Designing a minibinder against a DUF2240 domain-containing protein

An arginine on one of this target's helices marked the site, its long stem and charged tip lying beside a stretch of leucines and isoleucines. The subject here was a DUF2240 domain-containing protein, paired with a 65-residue helical minibinder. All structures and binding effects below were computed, not measured in a laboratory.

Target sequence: MDDLRRAIALLFRRKGREELDEKEFVLSASMDLRWFPPREAQRLLQIALEAKLLESRDGSIRPTFDVASVDVPRTFTPGPEILQVPTEAQHDVFRGLVDAIVAATKADRRTVVAGINGIQERMDIELEVAALLAARKAGVDVAPFLGRVKARLGIP

Starting binder: SKYEFLEKIIEALKAIEEFKERHSKREFVIVALRFLEFLAKNGDFGGDDIDIELAKYIMSVYKNQ

Predicted starting complex, target first:
């Protein structure tokens, strides 16, 4: 999270702008700053939007925090690990599925989470996918969550 | 019988493992999501364990290829 905030602050400081469109953001991260190839720069944009560190209005993207106040070390260069940072959206999906399973089964929360972790380990899949399978097993209608999980995982 | 149920589970786990050996993790995740979409439209395959239902789905989709 801190490195994600630092990368965004550095990018907007280097451009000297308060707002960019999506194309400008991607080109800045890939061509100007050379942090990532264009595809990974697009993923950085998506991660920052999902983390609520950027907001979009009418195609214009702006930081949601004070970029001038962020401490960016002189030697800072973002690595690929910032593309792996969990988002609040991921936690919301998981929590919502756990809540739905608890409501459907009346099992305690720890038992529900243990069941999800068991599926995750057995099938070697993402936590959200394991939670979807557990919810379906519990009789929960998973349709409201499918779109969000697919979007997060880049699956049409 | 108890023996028949255990054989179904073992066969299901084997089918899932065989799929995972021949395909990427991402392809397996896609199949799992398609399975959940299929169940949302059509109900279950047989009301057994989730592993058995997933295995049946995998075999039905890839048996025709």

That arginine was Arg136. The starting binder laid its second helix across the target's Ile125, Leu132, Leu133 and Ile155, while its third helix met Arg122, Met123 and Arg136. Each variant was built on, and compared with, the best design so far, called the working design. Residues numbered above 100 belong to the target, and the rest to the binder unless stated otherwise.

1. The prediction for V29I with I30E was that binding went down. On the second helix, Ile29 still rested on Ile125 and Glu30 on Ile155, so the partners were unchanged. A carboxylate against hydrophobic Ile155 was a plausible cost, though the extra bulk at 29 could also have mattered. Neither change was kept.

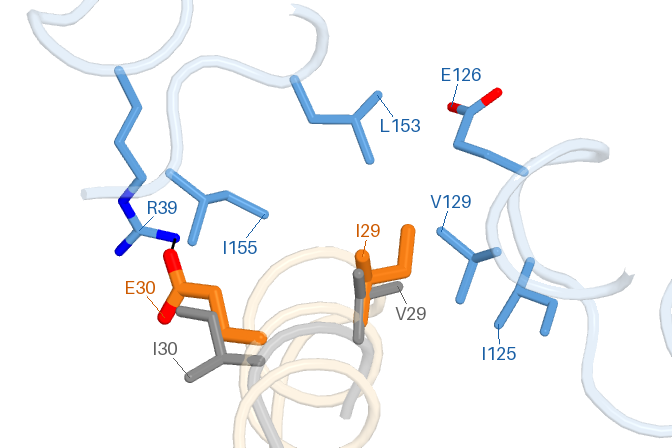
V29I and I30E near the target's Ile125, Val129 and Ile155, with old side chains gray, new ones orange and target residues blue. Throughout, dashed lines are the polar contacts of just the one model drawn; only those that persist from model to model count as bonds in the text.

2. For F45H with D48G, the predicted effect on binding was favorable. Both sat in the loop between the second and third helices, where neither original residue had a steady target contact. His45 now lay against Asp141, a reasonable neighbor for a polar ring, and Gly48 grazed Lys137. The gain could not be assigned to either alone, and both entered the working design.

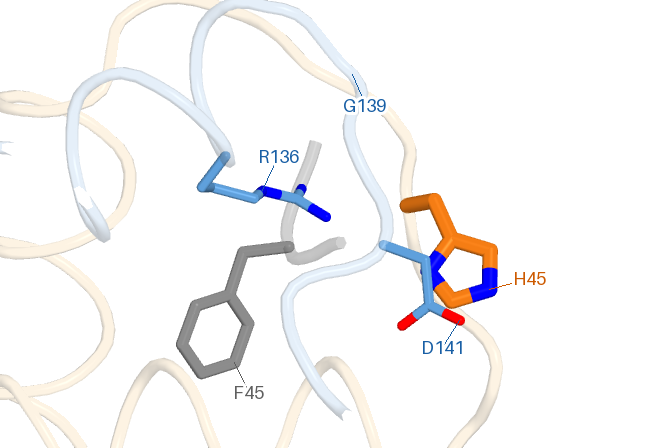
F45H near the target's Arg136, Gly139 and Asp141, with the old binder laid onto the new pose.

3. With L54D, modelled binding weakened sharply. Leu54 on the third helix had packed against Met123, and with aspartate there, the binder could no longer be placed reliably on the target. A short, charged side chain presumably made a poor cover for the greasy methionine. Leu54 stayed.

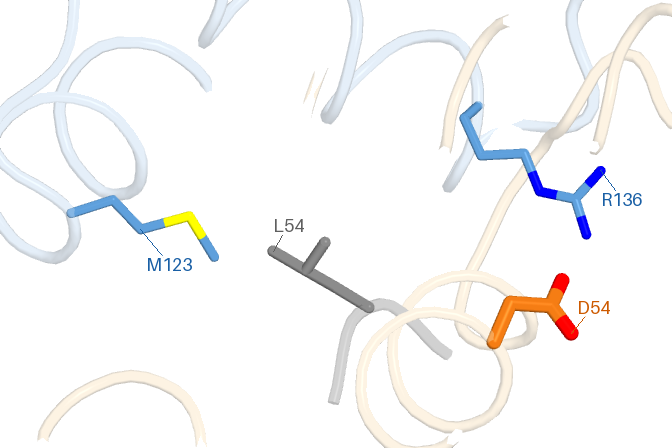
L54D near the target's Met123 and Arg136, with the variant laid onto the earlier design's pose.

4. K20L with G48Y brought a steep drop in predicted binding. Lys20 on the first helix had hydrogen-bonded to the Met123 backbone, which a leucine side chain cannot do. In the loop, Tyr48 leaned on Arg136, and Glu53 lost its salt bridge to that arginine, while Val29 picked up Val129. Either lost polar contact might have been responsible, and the pair was dropped.

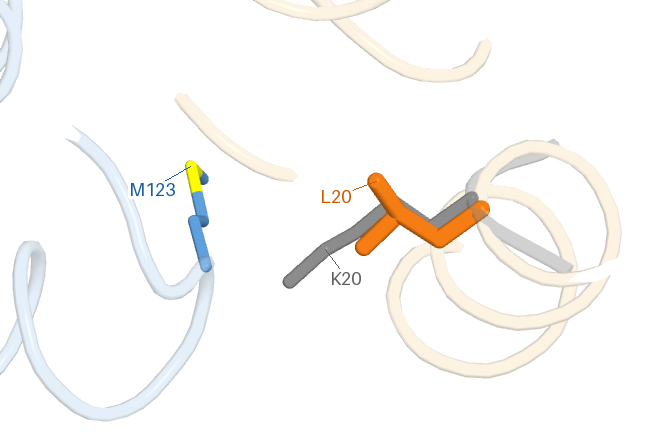
K20L beside the target's Met123, with the old binder laid onto the new pose.

5. The computed effect of V29Y on binding was strongly unfavorable. Valine had sat on Ile125, whereas tyrosine reached Glu126, Val129, Leu153 and Ile155, and new packing appeared at Leu13 and Glu37. These added contacts did not explain the loss. Perhaps the ring crowded a space suited to something smaller, so valine was retained.

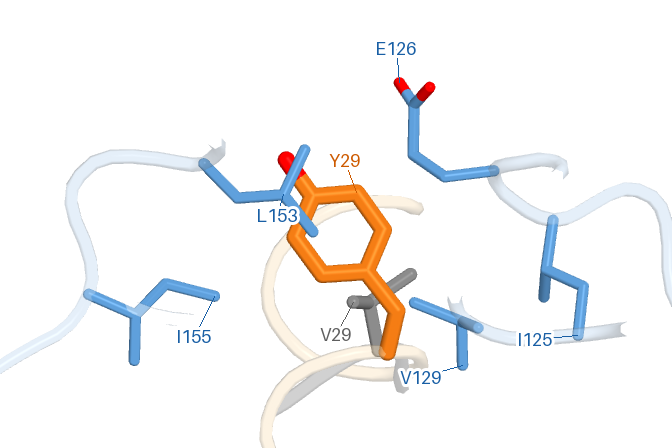
V29Y among the target's Ile125, Glu126, Val129, Leu153 and Ile155.

6. With E37D, predicted binding held steady. The shorter acid on the second helix kept the salt bridge to Lys150, probably because a flexible lysine can accommodate some difference in reach. The working design kept Glu37.

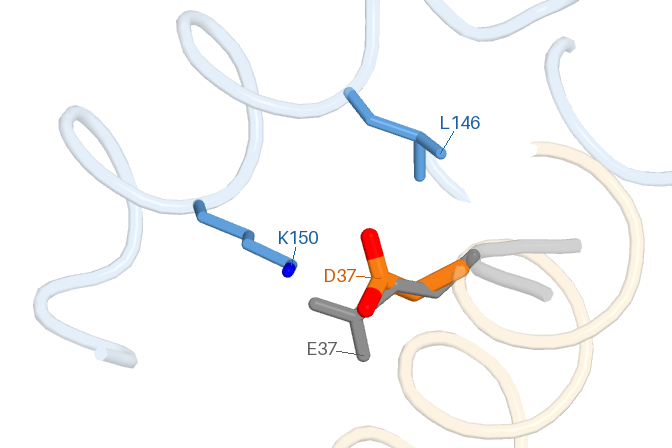
E37D beside the target's Leu146 and Lys150.

7. For L36N, the call was that modelled binding fell a long way. Leu36, midway along the second helix, had nestled against Leu132, Leu133 and Arg136, but asparagine held only Leu132. A polar amide likely filled this hydrophobic patch poorly, and new contacts from Arg34, Phe35 and Glu37 did not compensate. The change was discarded.

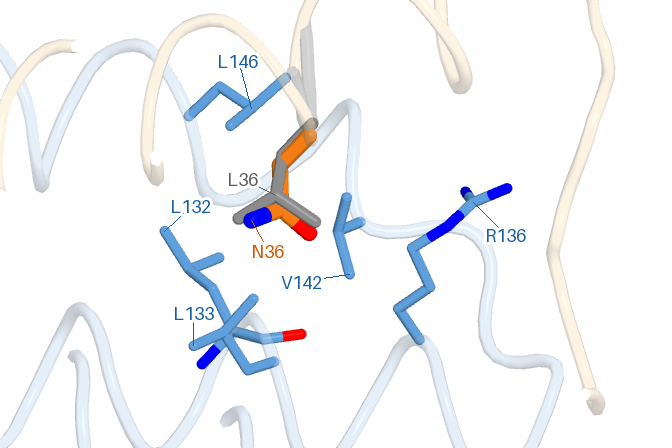
L36N among the target's Leu132, Leu133, Arg136 and Leu146.

8. F28R with G46Y had a markedly unfavorable effect on predicted binding. Phe28 on the second helix had covered Met123 and Ile125. Arg28 instead bonded to the backbone of Met123 and Asp124 and paired with the Asp124 charge, while Lys25 lost its own bridge to Asp124 and Lys20 shifted its hydrogen bond to Arg122. In the loop, Tyr46 only brushed Arg136, as glycine had, but the Asp44 salt bridge to Arg136 disappeared. Lost hydrophobic cover and a disturbed loop were both possible causes, and neither change survived.

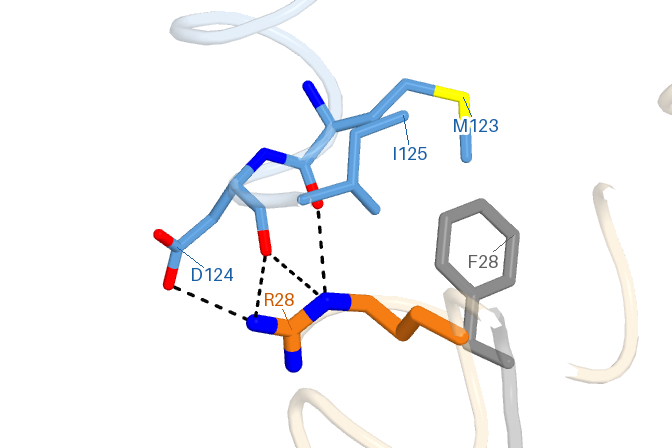
F28R beside the target's Met123, Asp124 and Ile125.

9. With L13R and A40V, computed binding improved. Leu13 on the first helix had lacked a steady partner, whereas Arg13 lay against Arg122 despite their like charges. Val40 on the second helix met Ala143, as alanine had, and Glu37 gained packing against Lys150. Arginines can stack, and valine may have fitted more snugly, but neither explanation was tested separately. Both changes were carried forward.

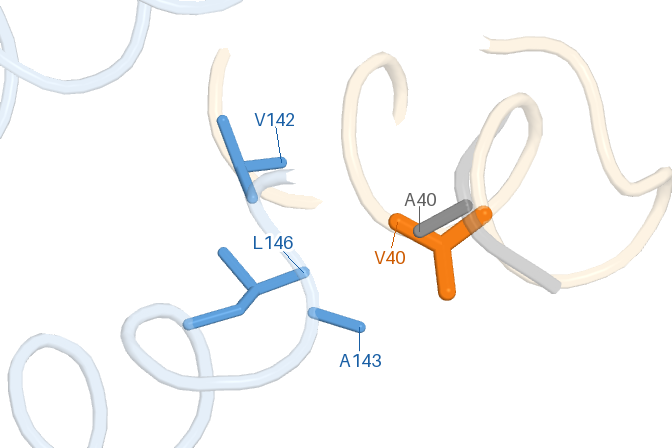
A40V near the target's Val142, Ala143 and Leu146.

10. The forecast for L36A with G48L was that binding went far down. Alanine only skimmed the patch that Leu36 had filled, and Leu48 merely grazed Lys137, as glycine had. The loop also lost its Asp44 bridge to Arg136 and its His45 contact with Asp141, although Leu33 and Ile50 found new lysine neighbors. An underfilled patch agreed with variant 7, but the loop change may have added to the damage. Both were set aside.

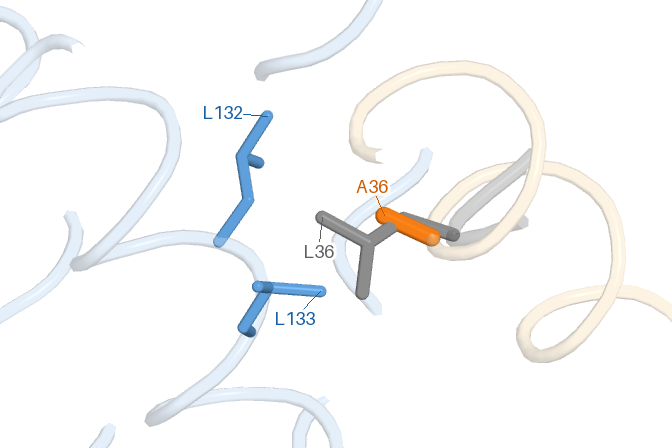
L36A near the target's Leu132 and Leu133, with the old binder laid onto the new pose.

11. The modelled effect of D44A with D51N on binding was unfavorable. Asp44 in the loop had held Arg136 by a salt bridge and a backbone hydrogen bond, and Asp51 on the third helix had paired with Arg122. The neutral replacements made only glancing contact, and Gly46 lost its backbone bond to Arg136. The arginines appeared to favor acidic partners, though each acid's share was unresolved. Both aspartates stayed.

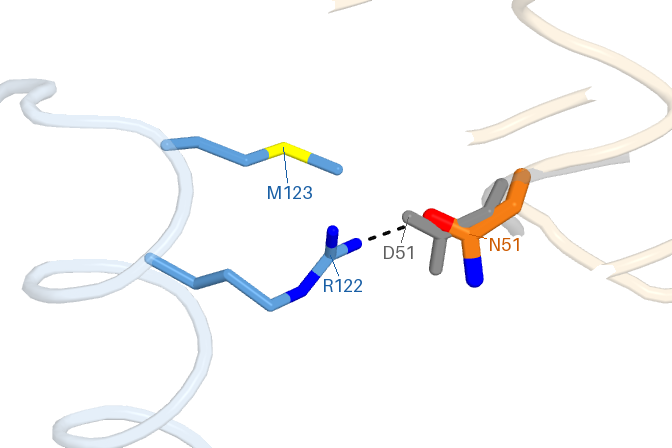
D51N beside the target's Arg122 and Met123.

12. With I50R, predicted binding weakened greatly. Ile50 on the third helix had packed against Leu133 and Arg136. Arginine touched Ile119 and Leu133 but brought positive charge close to Arg122 and Lys137, and contacts from Arg13, His45 and Gly46 were lost. Repulsion at a spot suited to a hydrophobic side chain was the likely problem, and Ile50 remained.

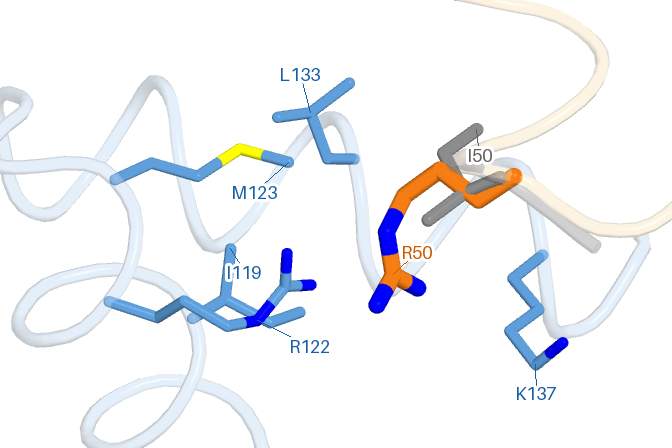
I50R among the target's Ile119, Arg122, Leu133 and Lys137, with the old binder laid onto the new pose.

13. For K25H with H45Y, predicted binding came out flat. On the second helix, His25 traded the salt bridge to Asp124 for a hydrogen bond to Glu126 and packing against Ile125 and the target's Gln42. Tyr45 left Asp141 and only brushed Arg136, while Val29 and Gly46 lost their contacts. Gains may have offset losses, or these positions may have been tolerant. The working design was unchanged.

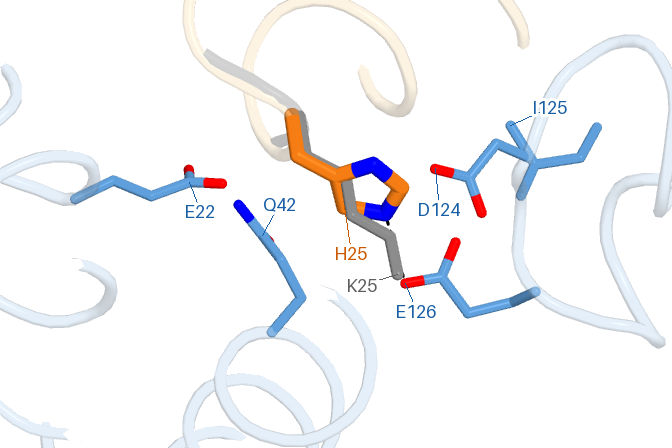
K25H near the target's Gln42, Asp124, Ile125 and Glu126, with the old binder laid onto the new pose.

14. L36A with E37G had an unfavorable computed effect on binding. Ala36 again hardly reached the leucine patch, and Gly37 gave up both the Lys150 salt bridge and close packing on Leu146. Val29 and Val40 lost their partners as Leu33, Phe35 and Ile50 gained others. The drop was milder than in variant 10, hinting that Leu48 had contributed there. Neither change was adopted.

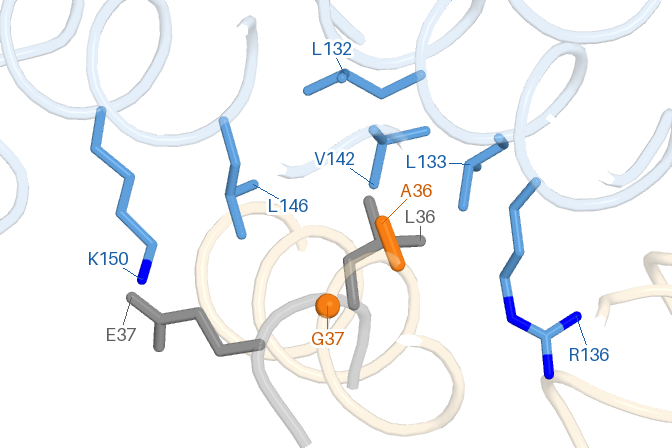
L36A and E37G near the target's Leu132, Leu133, Leu146 and Lys150.

15. With E37Q and G48D, modelled binding stayed about level. Gln37 kept the packing on Leu146 and replaced the salt bridge to Lys150 with a hydrogen bond, suggesting that a neutral polar partner could serve. Asp48, the starting residue, again had no steady contact, while Leu33 and Ile50 picked up Lys150 and Lys137. Glu37 and Gly48 were retained.

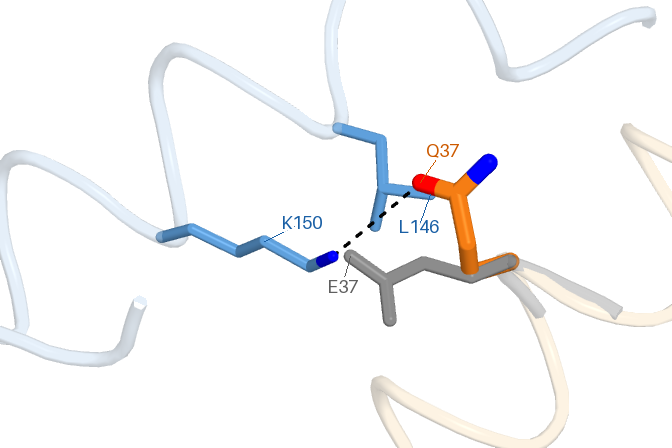
E37Q beside the target's Leu146 and Lys150.

16. The call for L39F was that predicted binding went up. Like leucine before it, Phe39 on the second helix packed against Arg136, but an aromatic face can also attract the arginine's positive charge, which may explain the gain. Phe35 joined in against Arg136, and the loop's hydrogen bond to that residue passed from Gly46 to Gly47, now backbone to backbone. The change was kept.

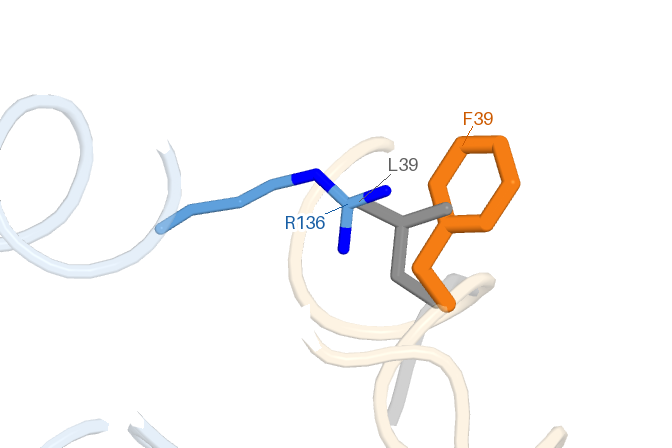
L39F beside the target's Arg136.

The best design overall carried L13R, L39F, A40V, F45H and D48G. It was predicted to bind far better than the starting binder, with a confidently modelled interface.

Final binder: SKYEFLEKIIEARKAIEEFKERHSKREFVIVALRFLEFFVKNGDHGGGDIDIELAKYIMSVYKNQ

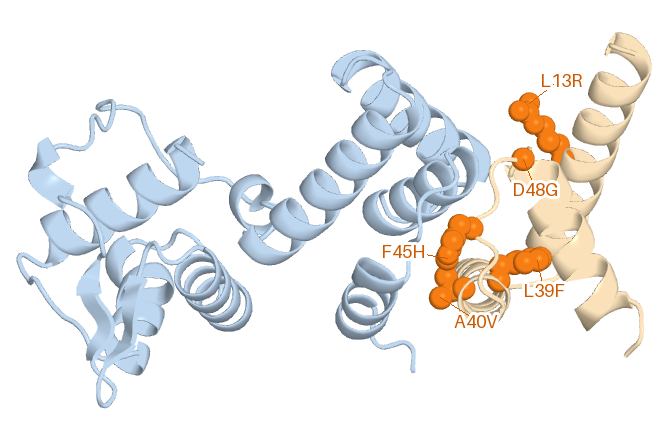
The whole final complex, with the target pale blue, the binder pale orange and side chains that differ from the start shown as orange spheres.

For this target, the predictions favored hydrophobic side chains of the right size at the center of the interface. The clearest cases were Leu36 against Leu132, Leu133 and Leu146, Ile50 against Leu133, Leu54 against Met123, and a compact Val29 on Ile125. Paired changes also pointed, less firmly, to Phe28 over Met123 and Ile125, and to Ile30 on Ile155.

Around that center, the models favored enclosing Arg136, with an aromatic ring at 39, Phe35 alongside, and acids at 44 and 53. The best design also paired Asp51 with Arg122 and Lys20 with the Met123 backbone. Position 37 accepted glutamate, aspartate or glutamine facing Lys150, and positions 25 and 45 appeared to allow some freedom. Arg13 and Val40 were supported only as a pair.

The predictions argued against polar or charged residues at the hydrophobic positions, alanine at 36, tyrosine at 29, and neutralizing both Asp44 and Asp51. Bulky residues at loop positions 46 and 48 also warranted caution, although they were never tried alone.